# Changes to an antibody Fv against a DUF192 domain-containing protein

The Fv covered a patch of strands, loops and a short helical stretch on a DUF192 domain-containing protein from Bacillota. This surface brought together both ends of the target sequence and mixed lysines and arginines with serines, acidic residues and hydrophobic side chains.

Target sequence: MKIRNISKSNVLVKNGMLADNFFTRFKGLMGKKELKKGEALCIKPCKGIHTFFMRFNIDAVFINKKGKVCKIIKNLRPWKIAPYVKEAEMVIELPKGAVDEFMIEIGDKIVFRNL

Starting Fv: VH: QVQLQQSGADLVRPGASVKLSCTASGFTDTEYYIHWVKQRPEQGLEWIGRIDIEDSDAKYAPKFQDKATLTADTSSNTAYLQLSSLTSEDTAVYYCGRLFEEASWGQGTTLTVSS VL: DIVMTQSQKLMSTSVGDRVSITCKASQILNNYVAWYQQKPGQSPKPLIYLASNRYTGVPDRFTGSGSGTDFTLTINNVQSDDLADYFCLQDASTPFTFGAGTKLELK

The predicted pose of the binder on its target:
Amino acid sequence: MKIRNISKSNVLVKNGMLADNFFTRFKGLMGKKELKKGEALCIKPCKGIHTFFMRFNIDAVFINKKGKVCKIIKNLRPWKIAPYVKEAEMVIELPKGAVDEFMIEIGDKIVFRNL
Amino acid sequence: QVQLQQSGADLVRPGASVKLSCTASGFTDTEYYIHWVKQRPEQGLEWIGRIDIEDSDAKYAPKFQDKATLTADTSSNTAYLQLSSLTSEDTAVYYCGRLFEEASWGQGTTLTVSS
Amino acid sequence: DIVMTQSQKLMSTSVGDRVSITCKASQILNNYVAWYQQKPGQSPKPLIYLASNRYTGVPDRFTGSGSGTDFTLTINNVQSDDLADYFCLQDASTPFTFGAGTKLELK
């Protein structure tokens, strides 16, 4: 699954994973050792995340029902609870530093390809 | 072939409103924004904003927030730029276009605001 | 707003020369810079995106370079057809902003 930010000139993710059922949404990235460049986990539906049992830091990007970025959390450490984001419909979990690398901003439109 | 066809030149009085059009054809992708850019004589280019024709999702530069209104007609694949309370400062060439990797620009519309 | 500064407003050159047009950003943009060419009475023509990628149909003599805050458009072997205004654009953050332009003319 490819993830594009059509508000900018980039392809954010070449190999995105989707967590859209109860089991995969609950599991998330628990137990993984890392999230490589070009990888991401998309959790849908989702309005909040935690990093309990995670082994590495991430960048988290919250997407509303219109496909727009509504909240960004950079360098989220393991064993934390992110703020609840009422308007969010999904969260993209990215390698730490990805938000800065791709200059992701509030209001950017994110589209998904090959779902 | 990709085309962005803009409406013809217009001469309007100060204080009036005008609606400029931009019809897109020949694009193979379906998810993109139409951007609007102002160029005053002997001056650089200014980004006004952008709109998604499919859902009328619009964003504006702060400078144009109270001057410009972006709308669209999905059935004709046409984006519109409405300018209100016209002054001599609004005399310019207005371009519509697509930015980033698939960049393509219309031919421009000359607007003259004169007593 | 991000300011894009093209310090040279006018550059004089000769056919066959190598010319470098610079653009400086007021903050780090990574590679989110595009270059445009504009001739009198025409719409802007895309040349470069993401600092260094040529659009289809743009001659190899046009090259883009730079990252962060300092960006350069280089024209090798200038042709008479290359006489135009050249603008940089930052497309990293809204509102997107253009440089004031650099006019390239013959000596």
């Amino acid at each position: 699954m490819k993830i594009r930010n059509i508000s900018k000139s980039n392809v954010l993710v070449k190999n995105g994973m989707l967590a859209d059922n109860f089991f995969t949404r609950f599991k998330g990235l628990m137990g993984k050792k890392e999230l490589k460049k070009g990888e991401a986990l998309c959790i849908k539906p989702c309005k909040g995340i935690h990093t309990f049992f995670m082994r590495f830091n991430i960048d988290a990007v919250f997407i509303n029902k219109k496909g727009k970025v509504c909240k960004i959390i950079k360098n989220l450490r393991p064993w934390k609870i992110a703020p609840y984001v009422k308007e969010a419909e999904m969260v993209i979990e990215l390698p730490k530093g990805a938000v800065d690398e791709f200059m992701i901003e509030i209001g950017d439109k994110i589209v998904f390809r090959n779902l | 072939q990709v085309q962005l066809q803009q409406s013809g030149a217009d001469l309007v009085r100060p204080g009036a409103s005008v609606k400029l059009s931009c019809t897109a054809s020949g694009f193979t992708d379906t998810e993109y924004y139409i951007h609007w850019v102002k160029q005053r004589p002997e001056q650089g280019l200014e980004w006004i904003g952008r709109i998604d024709i499919e859902d009328s999702d619009a964003k504006y530069a702060p400078k144009f927030q109270d001057k410009a209104t972006l709308t669209a007609d999905t059935s004709s694949n046409t984006a519109y730029l409405q300018l209100s309370s016209l002054t001599s400062e609004d005399t310019a060439v207005y371009y519509c276009g697509r930015l980033f990797e698939e960049a393509s620009w219309g031919q421009g519309t000359t607007l003259t605001v004169s007593s | 707003d991000i300011v894009m500064t093209q310090s040279q407003k006018l550059m004089s050159t000769s056919v066959g020369d190598r010319v470098s047009i610079t653009c400086k950003a007021s903050q780090i943009l990574n590679n989110y810079v595009a270059w445009y060419q504009q001739k009198p009475g025409q719409s802007p023509k895309p040349l470069i995106y993401l600092a260094s990628n040529r659009y289809t149909g743009v001659p190899d003599r046009f090259t883009g370079s730079g990252s962060g805050t300092d960006f350069t458009l280089t024209i090798n072997n200038v042709q008479s057809d290359d006489l135009a205004d050249y603008f940089c654009l930052q497309d990293a953050s809204t509102p997107f902003t253009f440089g004031a332009g650099t006019k390239l003319e013959l000596k």

All structures and binding outcomes here were computed from modelled interfaces, not measured. HC and LC mark the Fv's heavy and light chains, each numbered sequentially, and residues without either label belong to the target.

The starting Fv was the first reference, meaning the best design so far. Its HC Phe100 lay against Ser7, Lys8 and Ser9, HC Asp57 paired with Lys68, and LC Asn30, LC Tyr32 and LC Ala92 gathered around Met103.

## HC p.Phe100Tyr/LC p.Ser93Ala

This pair of changes was predicted to impair binding severely. In the reference, HC Phe100 in CDR-H3 packed against Ser7, Lys8 and Ser9, and LC Ser93 in CDR-L3 hydrogen-bonded to Glu105. The design added a hydroxyl at the first site and removed one at the second. It could not be placed reliably on the target, and neither change could be singled out.

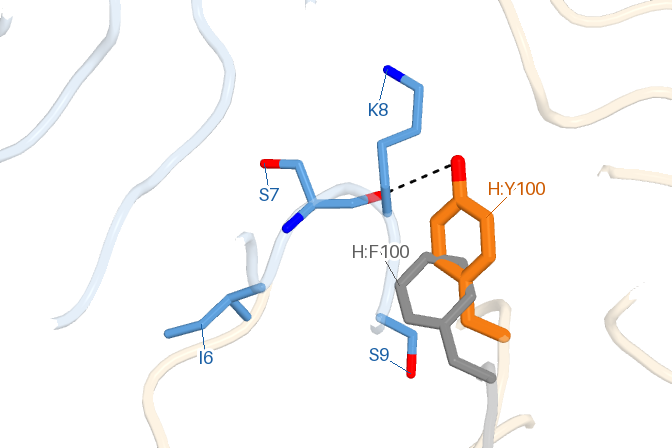
HC p.Phe100Tyr is shown with the old side chain in gray, the new one in orange, and target Ile6, Ser7, Lys8 and Ser9 in blue. In every panel, a dashed line is a polar contact in that particular model; the discussion ignores those that don't recur across predictions.

## LC p.Leu29Val/LC p.Tyr32Phe

With these CDR-L1 changes the Fv was more likely to bind, by the model, and became the reference. LC Phe32 gave up tyrosine's hydrogen bonds to Asn10 and the Phe102 backbone, kept packing against Asn10, Phe102 and Met103, and exchanged Ser9 for Lys8. The ring therefore seemed to matter more than its hydroxyl. LC residue 29 only grazed Met103 before and after, though it may have shared in the gain.

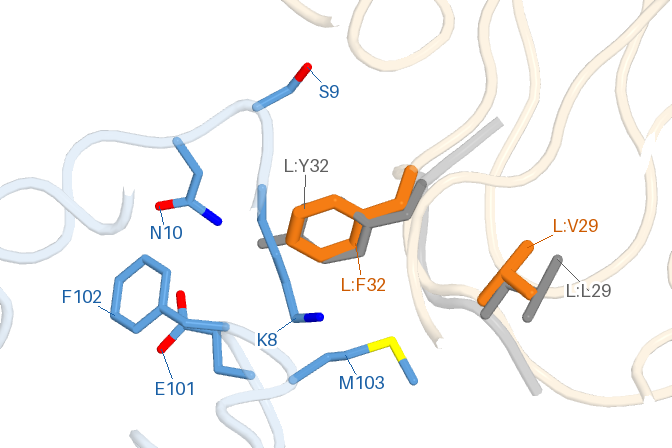
LC p.Leu29Val/LC p.Tyr32Phe is shown beside target Lys8, Ser9, Asn10, Glu101, Phe102 and Met103.

## HC p.Glu31Leu/LC p.Leu50Arg/LC p.Ala92Leu

Predicted binding fell sharply with these three changes. HC Glu31 had touched Val111 and formed a salt bridge with Arg113, which leucine could not replace. LC Leu50 had rested on Ser9, and LC Ala92 on Met103 with a backbone hydrogen bond to Lys8. A lost ion pair, added positive charge or crowding could each have contributed, but no dependable pose emerged.

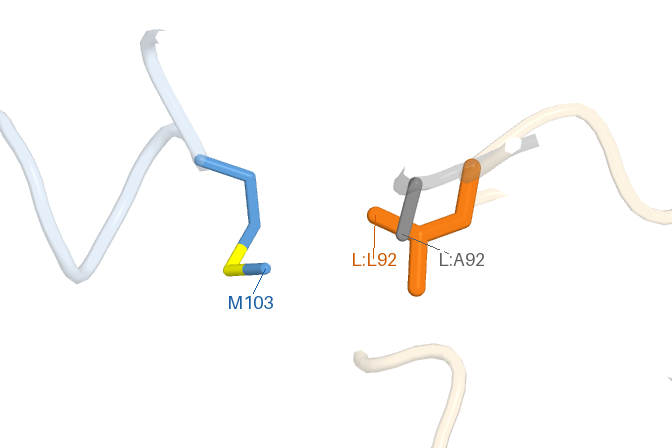
LC p.Ala92Leu is shown next to target Met103.

## HC p.Asp52His/HC p.Phe100Met

This design left predicted binding about level and was not kept. In CDR-H2, histidine reduced the salt bridge between HC Asp52 and Lys109 to simple packing. Flexible HC Met100 preserved the contacts with Ser7, Lys8 and Ser9, suggesting that a ring was not essential there. Elsewhere, LC Asp91 gained a hydrogen bond to Ser9, while HC Glu102 lost its salt bridge with Arg4.

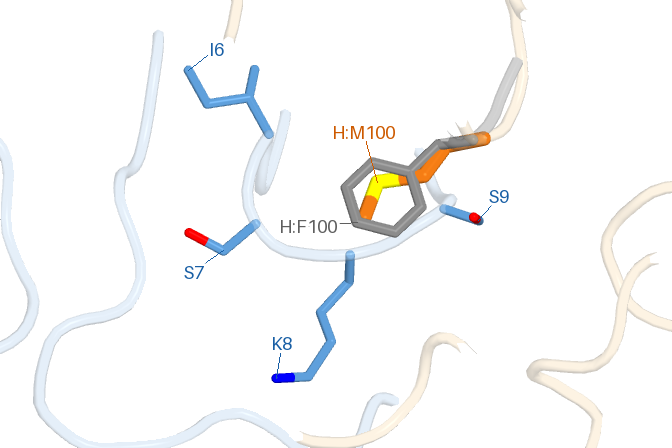
HC p.Phe100Met is drawn with target Ile6, Ser7, Lys8 and Ser9.

## HC p.Phe100Val/HC p.Glu101Gln

The model rated this CDR-H3 design less likely to bind. The shorter HC Val100 retained only Lys8, and HC Glu102 again lost Arg4. HC Gln101 hydrogen-bonded to Arg4 and the Asn10 backbone and packed against Ser9, whereas glutamate had hardly reached the target. HC Asp52 also gained a salt bridge with Lys68, and LC Asp91 a hydrogen bond to Ser9. These polar gains apparently did not offset the losses.

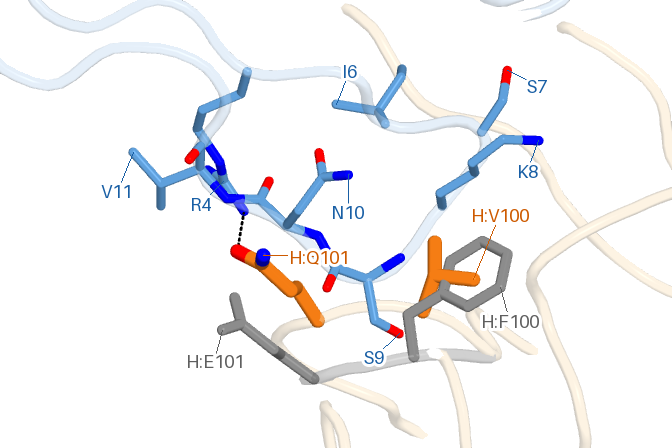
HC p.Phe100Val/HC p.Glu101Gln is shown with target Arg4 and Ile6 through Val11.

## HC p.Phe100Ile/LC p.Asn30Asp

Together these changes were predicted to impair binding greatly, leaving no credible complex. LC Asn30 had hydrogen-bonded to the backbone of target Asp100 and Glu101. Aspartate lacked its amide donor and would have brought negative charge near two acidic residues. Beta-branched HC Ile100 may also have fitted Ser7 through Ser9 poorly, although the two effects were not separated.

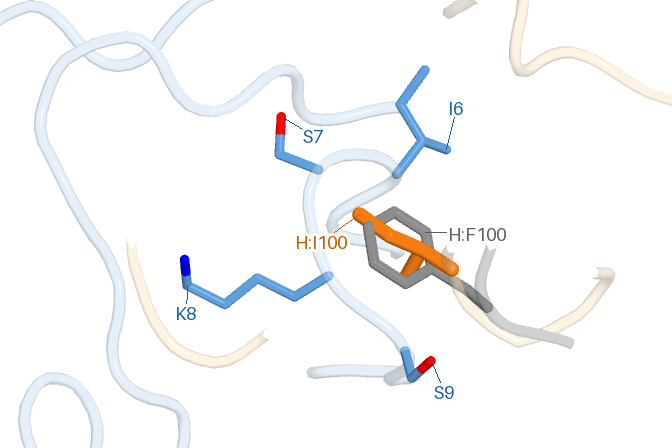
HC p.Phe100Ile is overlaid on the earlier design's pose beside target Ile6 through Ser9.

## HC p.Asp57Trp/HC p.Glu102Gln/LC p.Leu50Ile

This combination was far less likely to bind, by the model. It removed the charges behind two salt bridges, HC Asp57 with Lys68 and HC Glu102 with Arg4, and reshaped LC Leu50 beside Ser9. Weaker attraction to the basic surface was a plausible cause, but the pose was too uncertain to check.

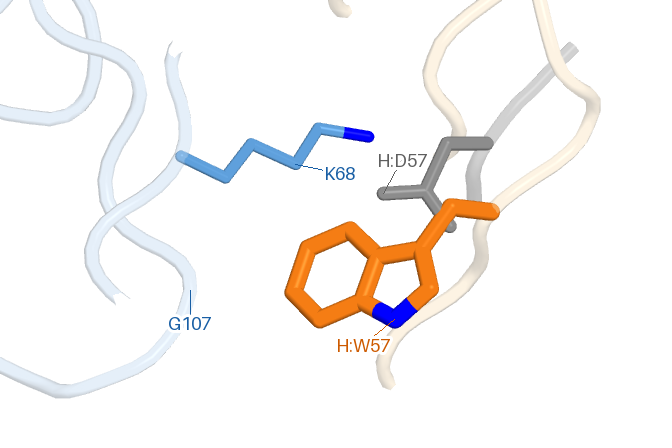
HC p.Asp57Trp is shown near target Lys68 and Gly107.

## LC p.Asp91Tyr

On its own, this CDR-L3 change was predicted to impair binding heavily. LC Asp91 had only brushed Lys8 and Ser9, yet with a large neutral ring in its place the model found no convincing arrangement. Those faint contacts did not explain so large a loss in this background.

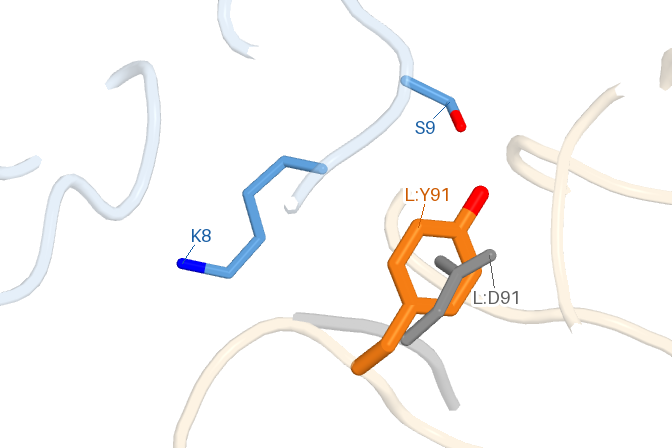
LC p.Asp91Tyr is drawn beside target Lys8 and Ser9.

## HC p.Tyr33Asn/HC p.Asp55Glu/LC p.Asp91Phe

A steep drop in predicted binding followed these changes. HC Tyr33 in CDR-H1 had packed against Ile6 and Lys109, contacts that a small polar asparagine might not have sustained. HC Asp55 had no consistent partner, and LC Asp91 had lain at the margin of Lys8 and Ser9. Without a trustworthy pose, the cause stayed open.

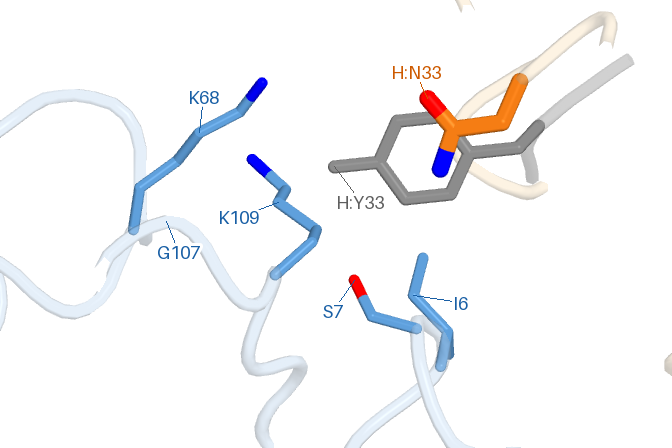
HC p.Tyr33Asn is shown among target Ile6, Ser7, Lys68, Gly107 and Lys109.

## HC p.Tyr33Leu/LC p.Asp91Tyr/LC p.Ser93Arg

These changes were predicted to improve binding, and all three entered the reference. HC Leu33 kept a hydrophobic contact with Ile6 and traded Lys109 for Ser7. LC Tyr91 packed against Lys8. LC Arg93 replaced serine's hydrogen bond to Glu105 with packing along Met103 and Glu105, despite lying near the like charge of Lys8.

Nearby, HC Arg50 gained a hydrogen bond to the Gly107 backbone, and HC Asp52 paired with Lys68 and packed against Lys109. HC Phe100 lost Ser7 and Lys8, and HC Glu102 lost Arg4. Because LC Tyr91 had fared badly alone, its companions probably allowed a rearrangement that accommodated it.

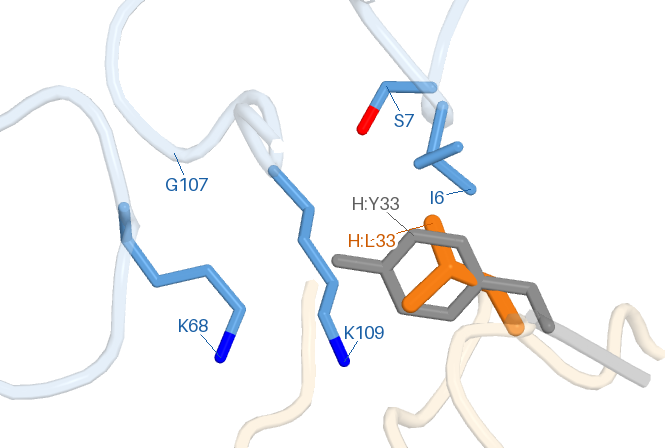
HC p.Tyr33Leu is shown among target Ile6, Ser7, Lys68, Gly107 and Lys109.

## LC p.Leu50Phe

By the model, this single CDR-L2 change made the Fv more likely to bind, and it was carried forward. By then LC Leu50 only skimmed Ser9, and the larger phenylalanine made no lasting target contact. Direct contacts thus did not account for the gain.

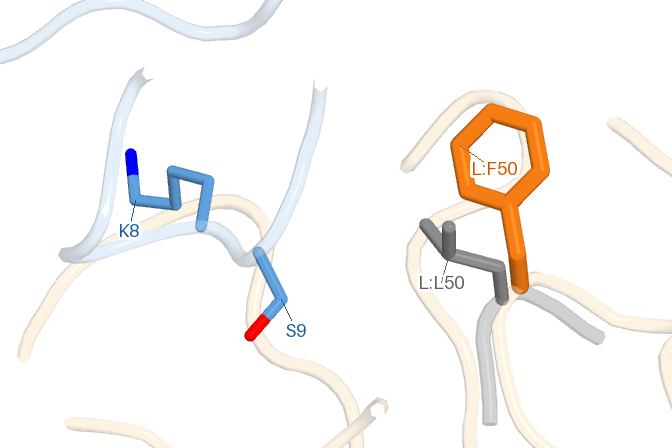
LC p.Leu50Phe is drawn with target Lys8 and Ser9.

## LC p.Phe96Tyr

Predicted binding was essentially unchanged by this CDR-L3 change, so the reference stood. LC Tyr96 packed against Lys8 as phenylalanine had and added a hydrogen bond to the Ser7 backbone. That bond may only have repaid the cost of taking the hydroxyl out of water.

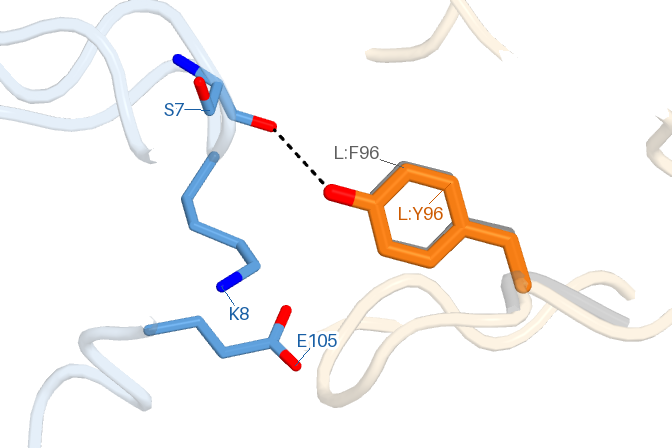
LC p.Phe96Tyr is shown beside target Ser7, Lys8 and Glu105.

## HC p.Arg50His/LC p.Ala92Val/LC p.Arg93Lys

The model predicted that this set would impair binding markedly, and gave no reliable placement. HC Arg50 and LC Arg93 had hydrogen-bonded to the backbone at Gly107 and Ile104, respectively, which shorter side chains without a guanidinium group might have missed. LC Val92 may also have crowded Met103, as leucine might have earlier.

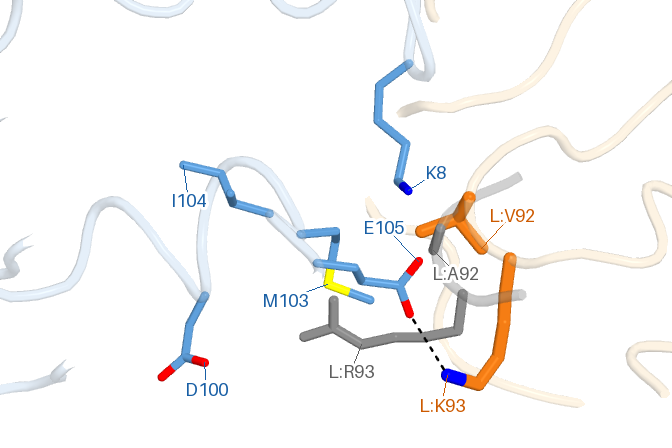
LC p.Ala92Val/LC p.Arg93Lys is shown with target Lys8, Asp100, Met103, Ile104 and Glu105.

## HC p.Glu54Gly/LC p.Phe96Tyr

This design was modelled as about equally likely to bind and was set aside. Glycine removed the salt bridge between HC Glu54 and Lys109, while LC Tyr96 again touched Lys8 and bonded to the Ser7 backbone. Since the tyrosine alone had been neutral, this particular salt bridge appeared dispensable.

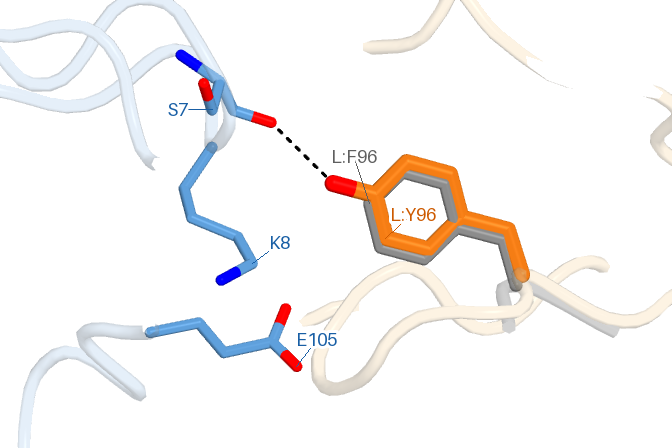
LC p.Phe96Tyr is drawn with target Ser7, Lys8 and Glu105.

## LC p.Ile28Trp/LC p.Phe32Thr/LC p.Ala92Thr

Binding became much less likely with these changes, by the model, and the pose was unresolved. Threonine was probably too small to replace the LC Phe32 ring across Lys8, Asn10, Phe102 and Met103. Extra bulk could also have interfered at LC Ala92, which had sat against Met103, or at LC Ile28, which had scarcely met it.

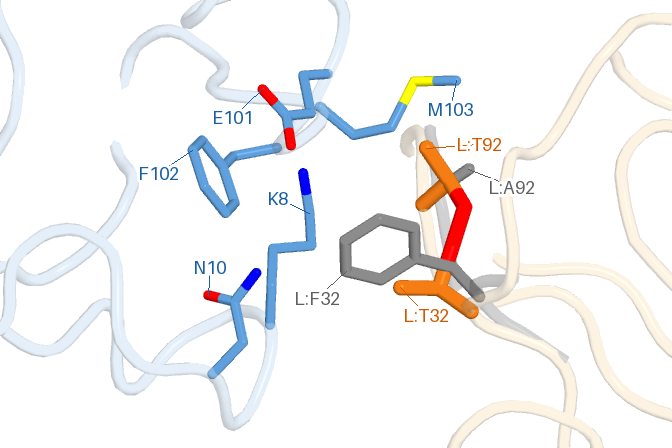
LC p.Phe32Thr/LC p.Ala92Thr is overlaid on the earlier design's pose with target Lys8, Asn10, Glu101, Phe102 and Met103.

## The resulting Fv and the target's preferences

The best design was the reference established by LC p.Leu50Phe, and it was predicted to bind far better than the start. In full, it carried HC p.Tyr33Leu and LC p.Leu29Val/p.Tyr32Phe/p.Leu50Phe/p.Asp91Tyr/p.Ser93Arg.

Final Fv: VH: QVQLQQSGADLVRPGASVKLSCTASGFTDTEYLIHWVKQRPEQGLEWIGRIDIEDSDAKYAPKFQDKATLTADTSSNTAYLQLSSLTSEDTAVYYCGRLFEEASWGQGTTLTVSS VL: DIVMTQSQKLMSTSVGDRVSITCKASQIVNNFVAWYQQKPGQSPKPLIYFASNRYTGVPDRFTGSGSGTDFTLTINNVQSDDLADYFCLQYARTPFTFGAGTKLELK

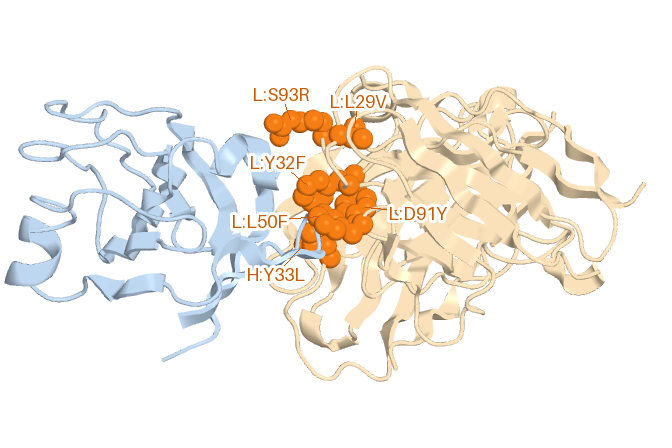
The final complex is shown with the target in pale blue, the Fv in pale orange, and side chains differing from the start as orange spheres.

The predictions favored an Fv that surrounded Lys8 and Met103. In the confidently modelled final interface, the rings of LC Phe32, LC Tyr91 and LC Phe96 packed against Lys8, while LC Asn30, LC Phe32, LC Ala92 and LC Arg93 met Met103. Hydrophobic HC Leu33 and HC Phe100 covered Ser7 and Ser9. LC Phe50 was favored without a clear contact.

Acidic side chains matched the basic part of the site. HC Asp52, HC Asp55 and HC Asp57 paired with Lys68, HC Asp52 and the replaceable HC Glu54 with Lys109, and HC Glu31 with Arg113. Donors on HC Arg50, HC Lys59, LC Asn30 and LC Arg93 reached the target backbone, and LC Thr94 hydrogen-bonded to Glu105.

The predictions disfavored designs that enlarged LC Ala92, removed the LC Phe32 ring, made LC Asn30 acidic, put tyrosine or a beta-branched residue at HC position 100, or replaced HC Glu31 or HC Asp57 with a hydrophobic residue. Each of these came with other changes, so the individual warnings remained tentative. LC Tyr91 was favored only alongside HC Leu33 and LC Arg93, so the predictions supported keeping those three together.